Designing a minibinder for a DUF4258 domain-containing protein

The binder covers a patch of the target made of an exposed strand, the helices near it and a few loop residues. The target is a DUF4258 domain-containing protein from Hyphomicrobiales, possibly just one domain of it, and the binder is an 83-residue miniprotein. All structures and binding effects here are computed, not measured, and may be mistaken.

The target sequence is: MAFENEAGRLRRIARRGTIFFTNHAEIERKKDGIEKLDVINVLGRCTVSLVEVNKENGEEEWRAEGTDNDGRKITAVVVAYEDVAEVKIVTTWANKK

The starting binder is: MKIVEDFDFTEDMEGMKPDDDEDVEKALELLYQIIEELKSNGPDEIYIFLRVKEKQRKLAKRLVKAVKESGDPNVNVYITLED

Predicted complex (target, then binder):
Amino acid sequence: MAFENEAGRLRRIARRGTIFFTNHAEIERKKDGIEKLDVINVLGRCTVSLVEVNKENGEEEWRAEGTDNDGRKITAVVVAYEDVAEVKIVTTWANKK
Amino acid sequence: MKIVEDFDFTEDMEGMKPDDDEDVEKALELLYQIIEELKSNGPDEIYIFLRVKEKQRKLAKRLVKAVKESGDPNVNVYITLED
């Protein structure tokens, strides 16, 4: 998979760095019944399936994927600021099984 | 037992500067009061989500780092940004 390096970096930042939830991410996770801790756990154990530049703001967004305790696939779109060890959670959703 | 709690620090941090050590100590004292209160319930793990304004982000990050440096592996602090 082309994004194993990004996944490792994201897992490290999620464990050792600072995690920020945006207001939009809070709105979206509530729509799908995702708990904040589910998102945190996904980031600590994730794979990264897509790296894409957001055309509106120029930020590189990483699509992190994992499962919750109920077996649902959870996706979080994040921006990693590696130089300051921060990750911003832009949005998240649960995939249908 | 896990404790997961949200705390709104937007008013508590109003007017505080992230580069003022006295302001950082005041905010951290409040956070530790919360942590000690939660610990009195006997949890295995504590997860705290601090709600702050975007302009308070740097101060909040200093608090998160301070708690991590204290070395308690059962206390976890995260940030939720108000618009």

The binder's third strand pairs with target Ile19 and Phe21 through backbone hydrogen bonds, while its first two strands and second helix also reach the target. Each variant adds one mutation to the running best, initially the starting binder, and is compared with it.

What happens with aspartate in place of Phe49, on the binder's second strand? The calculation strongly disfavors it. The phenylalanine rests against target Phe21, Lys36 and Ile40, and without it no reliable bound arrangement emerges. A small, charged group is probably a poor substitute for a ring among these largely nonpolar side chains.

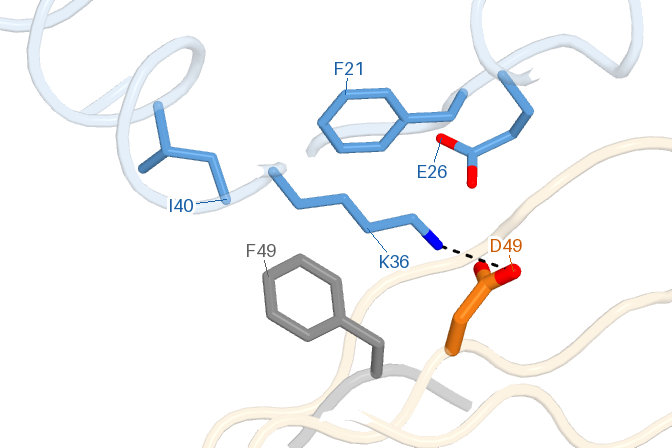
Aspartate in place of Phe49 near target Phe21, Glu26, Lys36 and Ile40, with the old side chain gray, the new one orange and target residues blue. Each close-up shows one of several predicted models, with close polar atoms joined by dashes; the text follows the consensus of the predictions, so the two can differ.

How does valine in place of Thr80, on the third strand, fare? Predicted affinity rises, and this variant becomes the running best. Threonine lies against target Glu26, whereas valine also reaches Phe21 and Lys36. The two are similar in shape, so exchanging a hydroxyl for a methyl likely suits the aromatic ring and the carbon portions of the charged side chains.

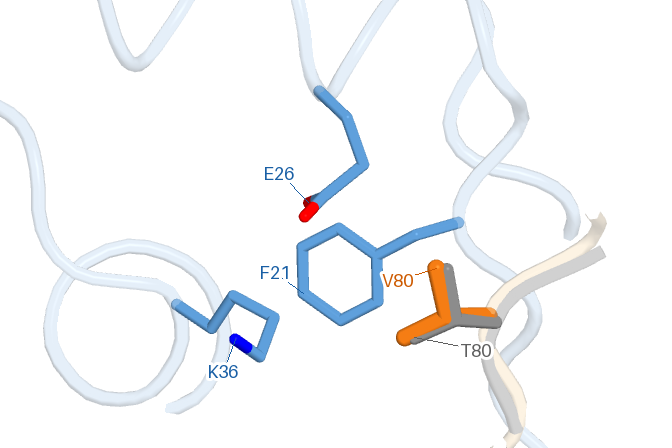
Valine in place of Thr80, with target Phe21, Glu26 and Lys36.

Does phenylalanine in place of Tyr78, on the same strand, make a difference? The predicted effect is negative. Both rings contact target Ile19 and Ile40, so the contacts do not explain the loss, though the missing hydroxyl is the only chemical difference.

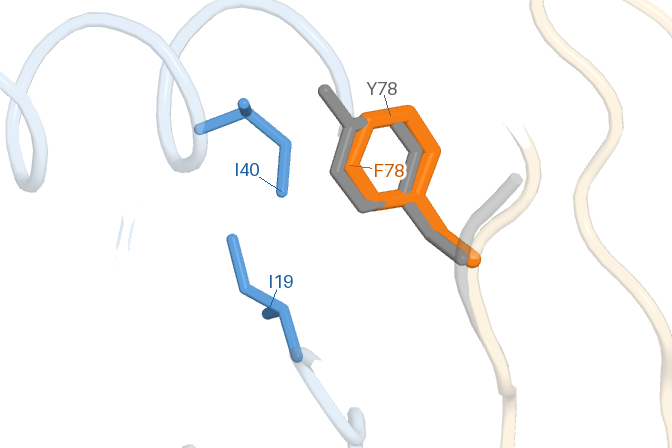
Phenylalanine in place of Tyr78, with target Ile19 and Ile40.

What about glutamine in place of Tyr78? This variant is inferior by the score. Glutamine stays against target Ile19 and hydrogen-bonds to its backbone, but loses Ile40. Elsewhere, binder Lys68 gains a hydrogen bond to the backbone of target Arg16, binder Ile79 meets target Thr18, and binder Asp6 sits near the like-charged target Glu26. The new contacts apparently do not make up for the tyrosine.

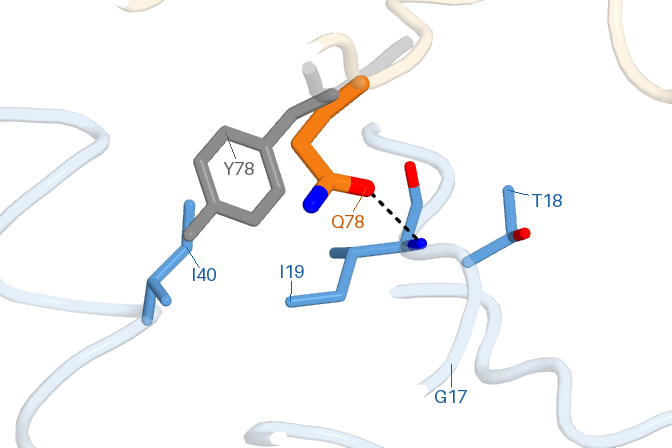
Glutamine in place of Tyr78, with target Gly17, Thr18, Ile19 and Ile40.

And glutamine in place of Phe49? It is predicted to destabilize the complex severely. The ring's contacts with target Phe21, Lys36 and Ile40 give way to an uncertain placement of the binder. Glutamine is neutral, so aspartate's charge is unlikely to be the whole problem at this position.

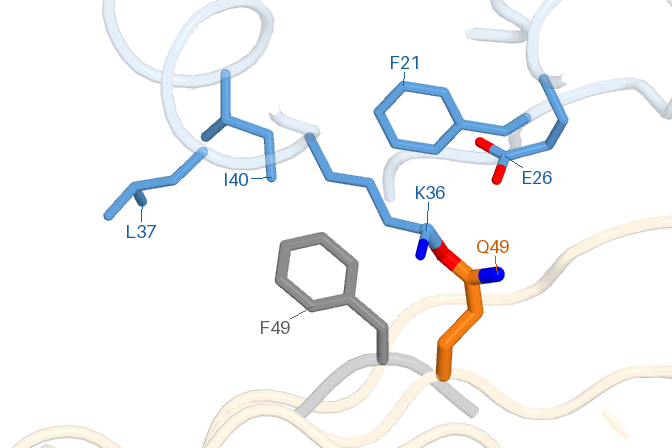
Glutamine in place of Phe49, with target Phe21, Glu26, Lys36, Leu37 and Ile40.

What follows from leucine in place of Asp6, on the first strand? Predicted affinity falls sharply. Aspartate forms a salt bridge with target Lys36, which leucine only grazes. Binder Ile79 picks up a contact with target Thr18, but the lost charge pair seems to matter much more.

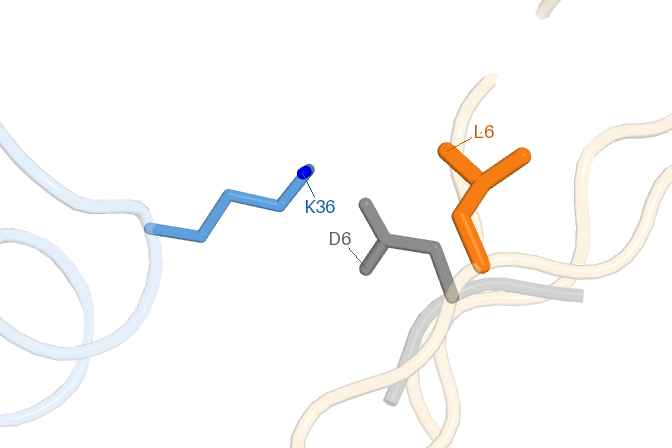
Leucine in place of Asp6, with target Lys36.

How does the calculation treat isoleucine in place of Glu82, in the binder's terminal loop? It favors the mutation, which joins Val80 in the running best. Glutamate has no lasting contact with the target, and isoleucine merely brushes target Asn23, while binder Asp6 comes close to the like-charged target Glu26. These contacts offer little explanation, though shedding a negative charge in this region may help.

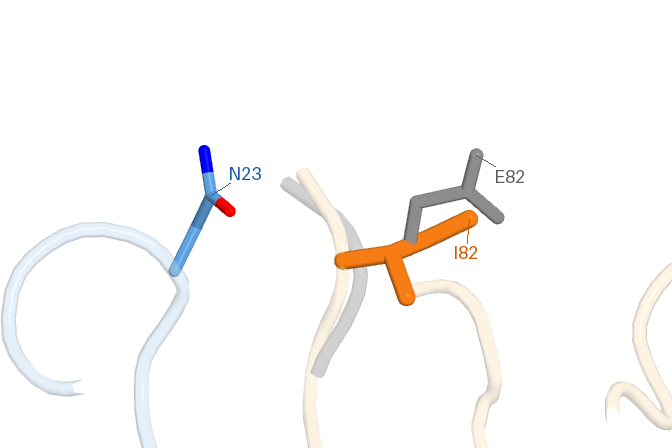
Isoleucine in place of Glu82, with target Asn23.

Where does methionine in place of Phe49 lead? The predicted effect is strongly negative. The model no longer settles on a binding position, where phenylalanine had engaged target Phe21, Lys36 and Ile40. Methionine is hydrophobic but flexible, which suggests that the site needs the broad, rigid ring as well as nonpolar character.

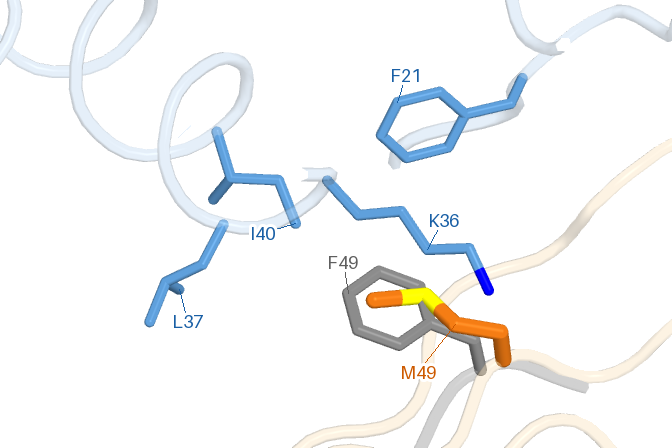
Methionine in place of Phe49, with target Phe21, Lys36, Leu37 and Ile40.

What does leucine in place of Arg57, on the second helix, do? It is predicted to stabilize the complex and is carried forward. Arginine's starting salt bridge with target Glu86 is already absent in the running best, and both side chains lie against target Phe20. Binder Lys61, Lys68 and Leu81 gain contacts with target Phe20, Gly17 and Thr22, respectively, and binder Asp6 is no longer close to target Glu26. Leucine plausibly makes a better nonpolar partner for the ring and lets its neighbors settle.

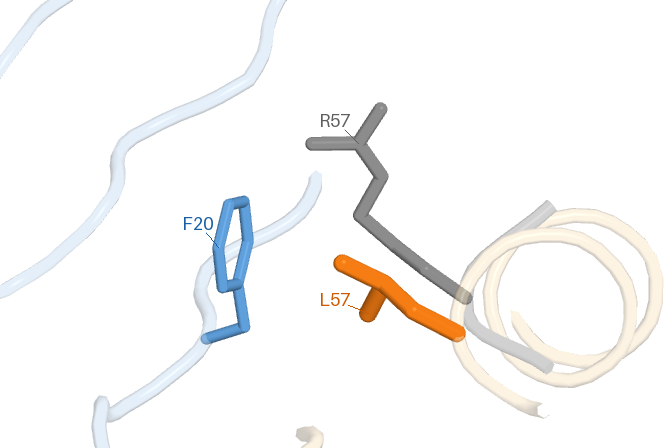
Leucine in place of Arg57, with target Phe20.

Does isoleucine in place of Arg51, on the second strand, matter? Predicted affinity is about the same, so the running best keeps arginine. That side chain only skims target Glu26, and isoleucine makes no persistent contact, so there seems to be little to lose.

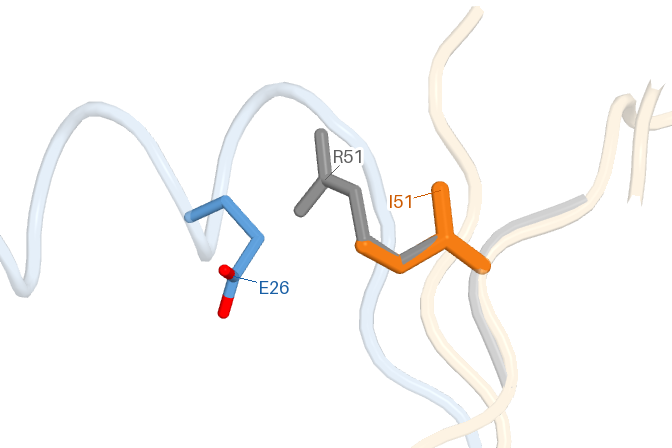
Isoleucine in place of Arg51, with target Glu26.

What comes of methionine in place of Leu81, on the third strand? The calculation has no clear preference, and leucine stays. Both contact target Phe20 and Thr22 and form backbone hydrogen bonds with Phe21 and Asn23. Methionine adds packing against Phe21 to no evident benefit, perhaps because the strand pairing is the same with either.

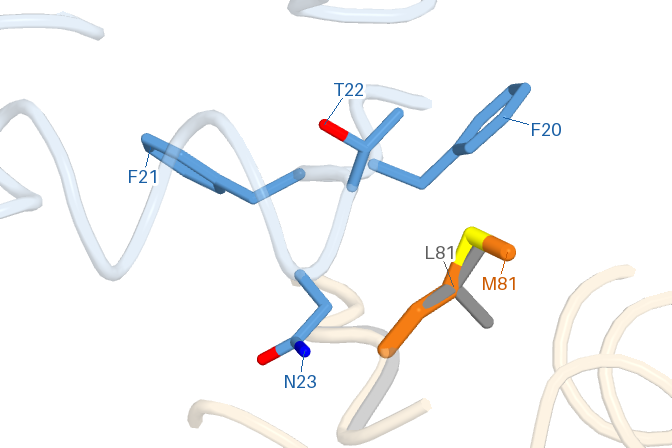
Methionine in place of Leu81, with target Phe20, Phe21, Thr22 and Asn23.

How about glutamine in place of Lys68, on the second helix? The predicted effect is neutral, and the mutation is not kept. Glutamine preserves lysine's hydrogen bond to the backbone of target Gly17 but loses the packing there. Neither that packing nor the positive charge appears important.

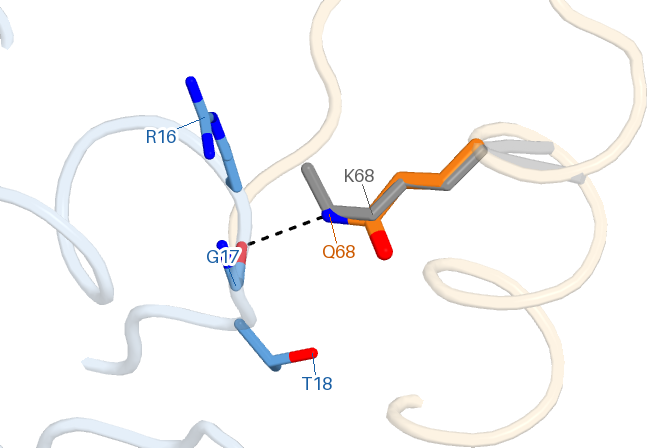
Glutamine in place of Lys68, with target Arg16, Gly17 and Thr18.

What is the effect of alanine in place of Val64, a turn earlier in that helix? The two are about level by the score, so valine remains. Valine sits against target Thr18, which alanine hardly reaches. Binder Lys68 loses its hydrogen bond to target Gly17, while binder Lys65 gains contact with target Glu86. These changes may offset one another, or each may count for little.

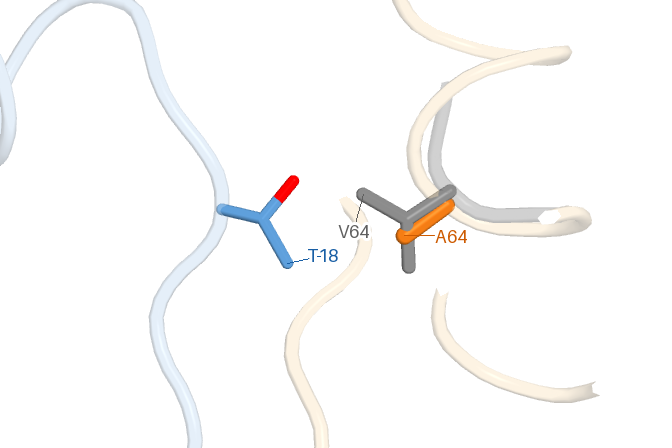
Alanine in place of Val64, with target Thr18.

How does the complex respond to valine in place of Phe49? Predicted affinity drops steeply. In the running best the ring lies against target Lys36 and Ile40, and with valine the model finds no dependable way to dock the binder. Valine suits strands and is nonpolar, but presumably cannot fill the ring's space.

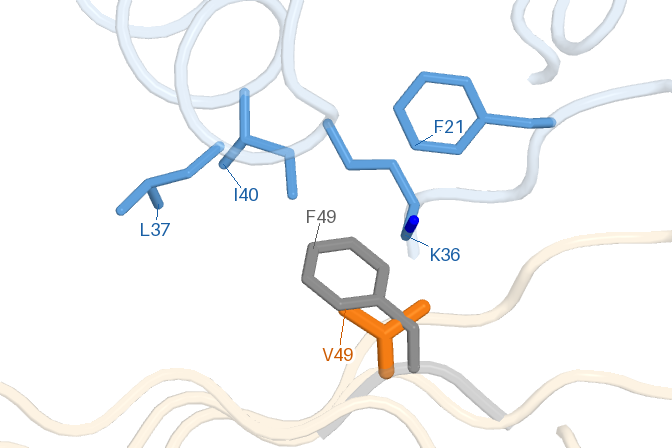
Valine in place of Phe49, with target Phe21, Lys36, Leu37 and Ile40.

What about aspartate in place of Val80? This variant is far inferior by the score. Valine fits against target Glu26 and Lys36. Aspartate keeps the Lys36 contact and adds a salt bridge to it, but brings its negative charge close to Glu26. Repulsion and the cost of partly burying a charge probably outweigh the new pairing.

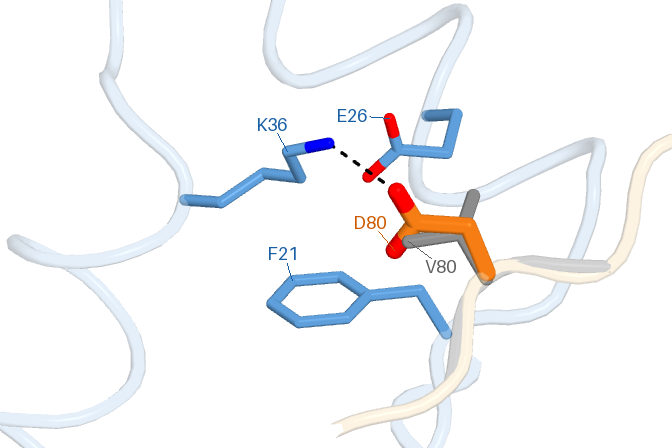
Aspartate in place of Val80, with target Phe21, Glu26 and Lys36.

What results from threonine in place of Leu57? The calculation disfavors it. Threonine still touches target Phe20, but binder Leu81 loses its contact with that ring. Being shorter and more polar than leucine, threonine may support this hydrophobic cluster less well.

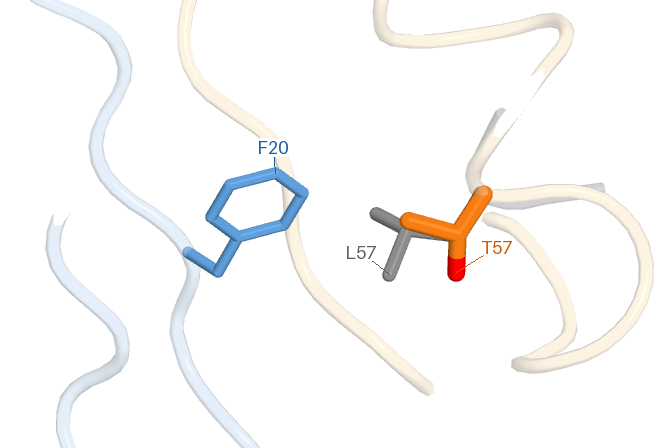
Threonine in place of Leu57, with target Phe20.

How does methionine in place of Tyr78 compare? It is predicted to destabilize the complex. Tyrosine covers target Ile19 and Ile40, whereas methionine makes only glancing contact with either, although binder Phe49 regains target Phe21. Together with the phenylalanine and glutamine variants, this suggests that both the ring and its hydroxyl contribute.

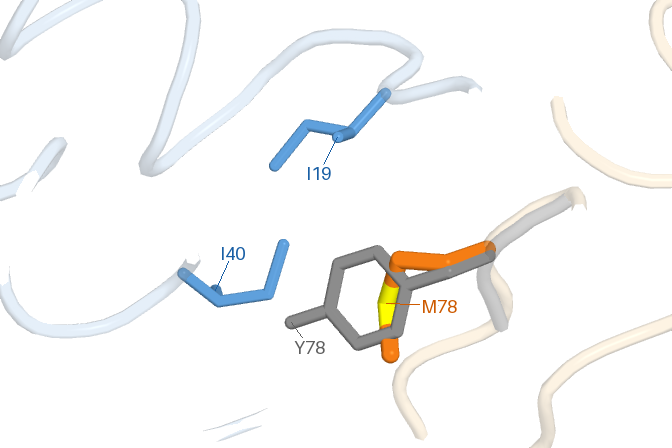
Methionine in place of Tyr78, with target Ile19 and Ile40.

What happens with glutamate in place of Lys68? Predicted affinity hardly moves, and lysine is retained. The hydrogen bond and packing at target Gly17 disappear, leaving a faint contact with target Arg16, while binder Phe49 again meets target Phe21. Tolerance of a reversed charge implies that this position contributes little.

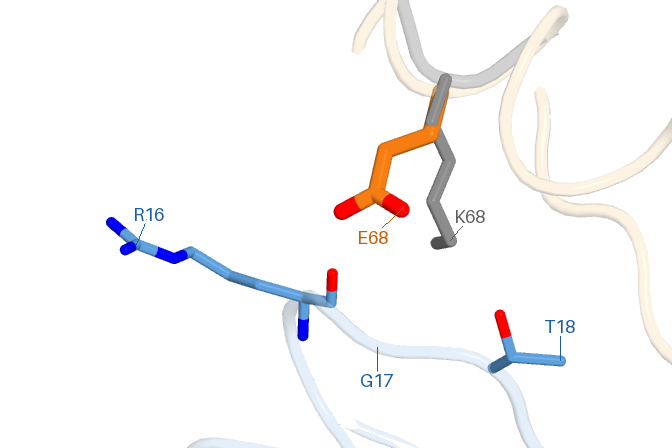
Glutamate in place of Lys68, with target Arg16, Gly17 and Thr18.

And serine in place of Val64? The calculation finds no appreciable difference, leaving the running best unchanged. Valine's packing against target Thr18 dwindles to a light touch. Binder Lys68 lets go of target Gly17, and binder Lys65 meets target Glu86. As with alanine, this edge of the interface seems to accommodate a smaller side chain.

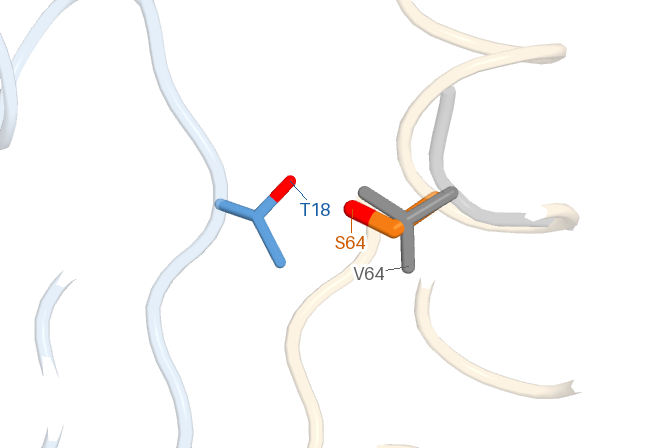
Serine in place of Val64, with target Thr18.

The best design overall carries valine in place of Thr80, isoleucine in place of Glu82 and leucine in place of Arg57. It is far superior to the starting binder by the score, and its interface is predicted with confidence.

Its sequence is: MKIVEDFDFTEDMEGMKPDDDEDVEKALELLYQIIEELKSNGPDEIYIFLRVKEKQLKLAKRLVKAVKESGDPNVNVYIVLID

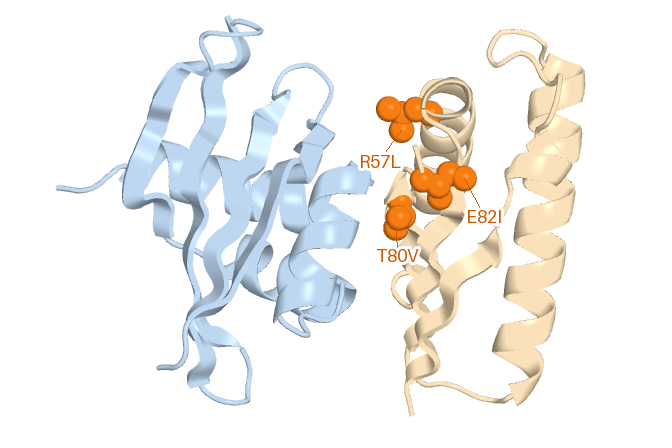
The whole final complex, with the target pale blue, the binder pale orange and the side chains that differ from the start as orange spheres.

For this target, the predictions favor a binder that pairs a strand with target Ile19 through Asn23 and sets closely fitting side chains around that pairing. On one side, they favor phenylalanine at binder position 49 against target Lys36 and Ile40, tyrosine at 78 over target Ile19 and Ile40, and a small nonpolar valine at 80 beside target Glu26 and Lys36. Binder Asp6 supplies a salt bridge to that same lysine. On the other side, they favor leucine at binder position 57 against target Phe20, with leucine or methionine at 81. Isoleucine is preferred to glutamate at 82, for less certain reasons, while positions 51, 64 and 68 tolerate the replacements tried.

The changes to avoid, according to the predictions, are above all giving up the ring at binder position 49, removing the charge at 6 and placing an acid at 80 next to target Glu26. Replacing Tyr78, even with phenylalanine, or shortening Leu57 to threonine also lowers predicted affinity.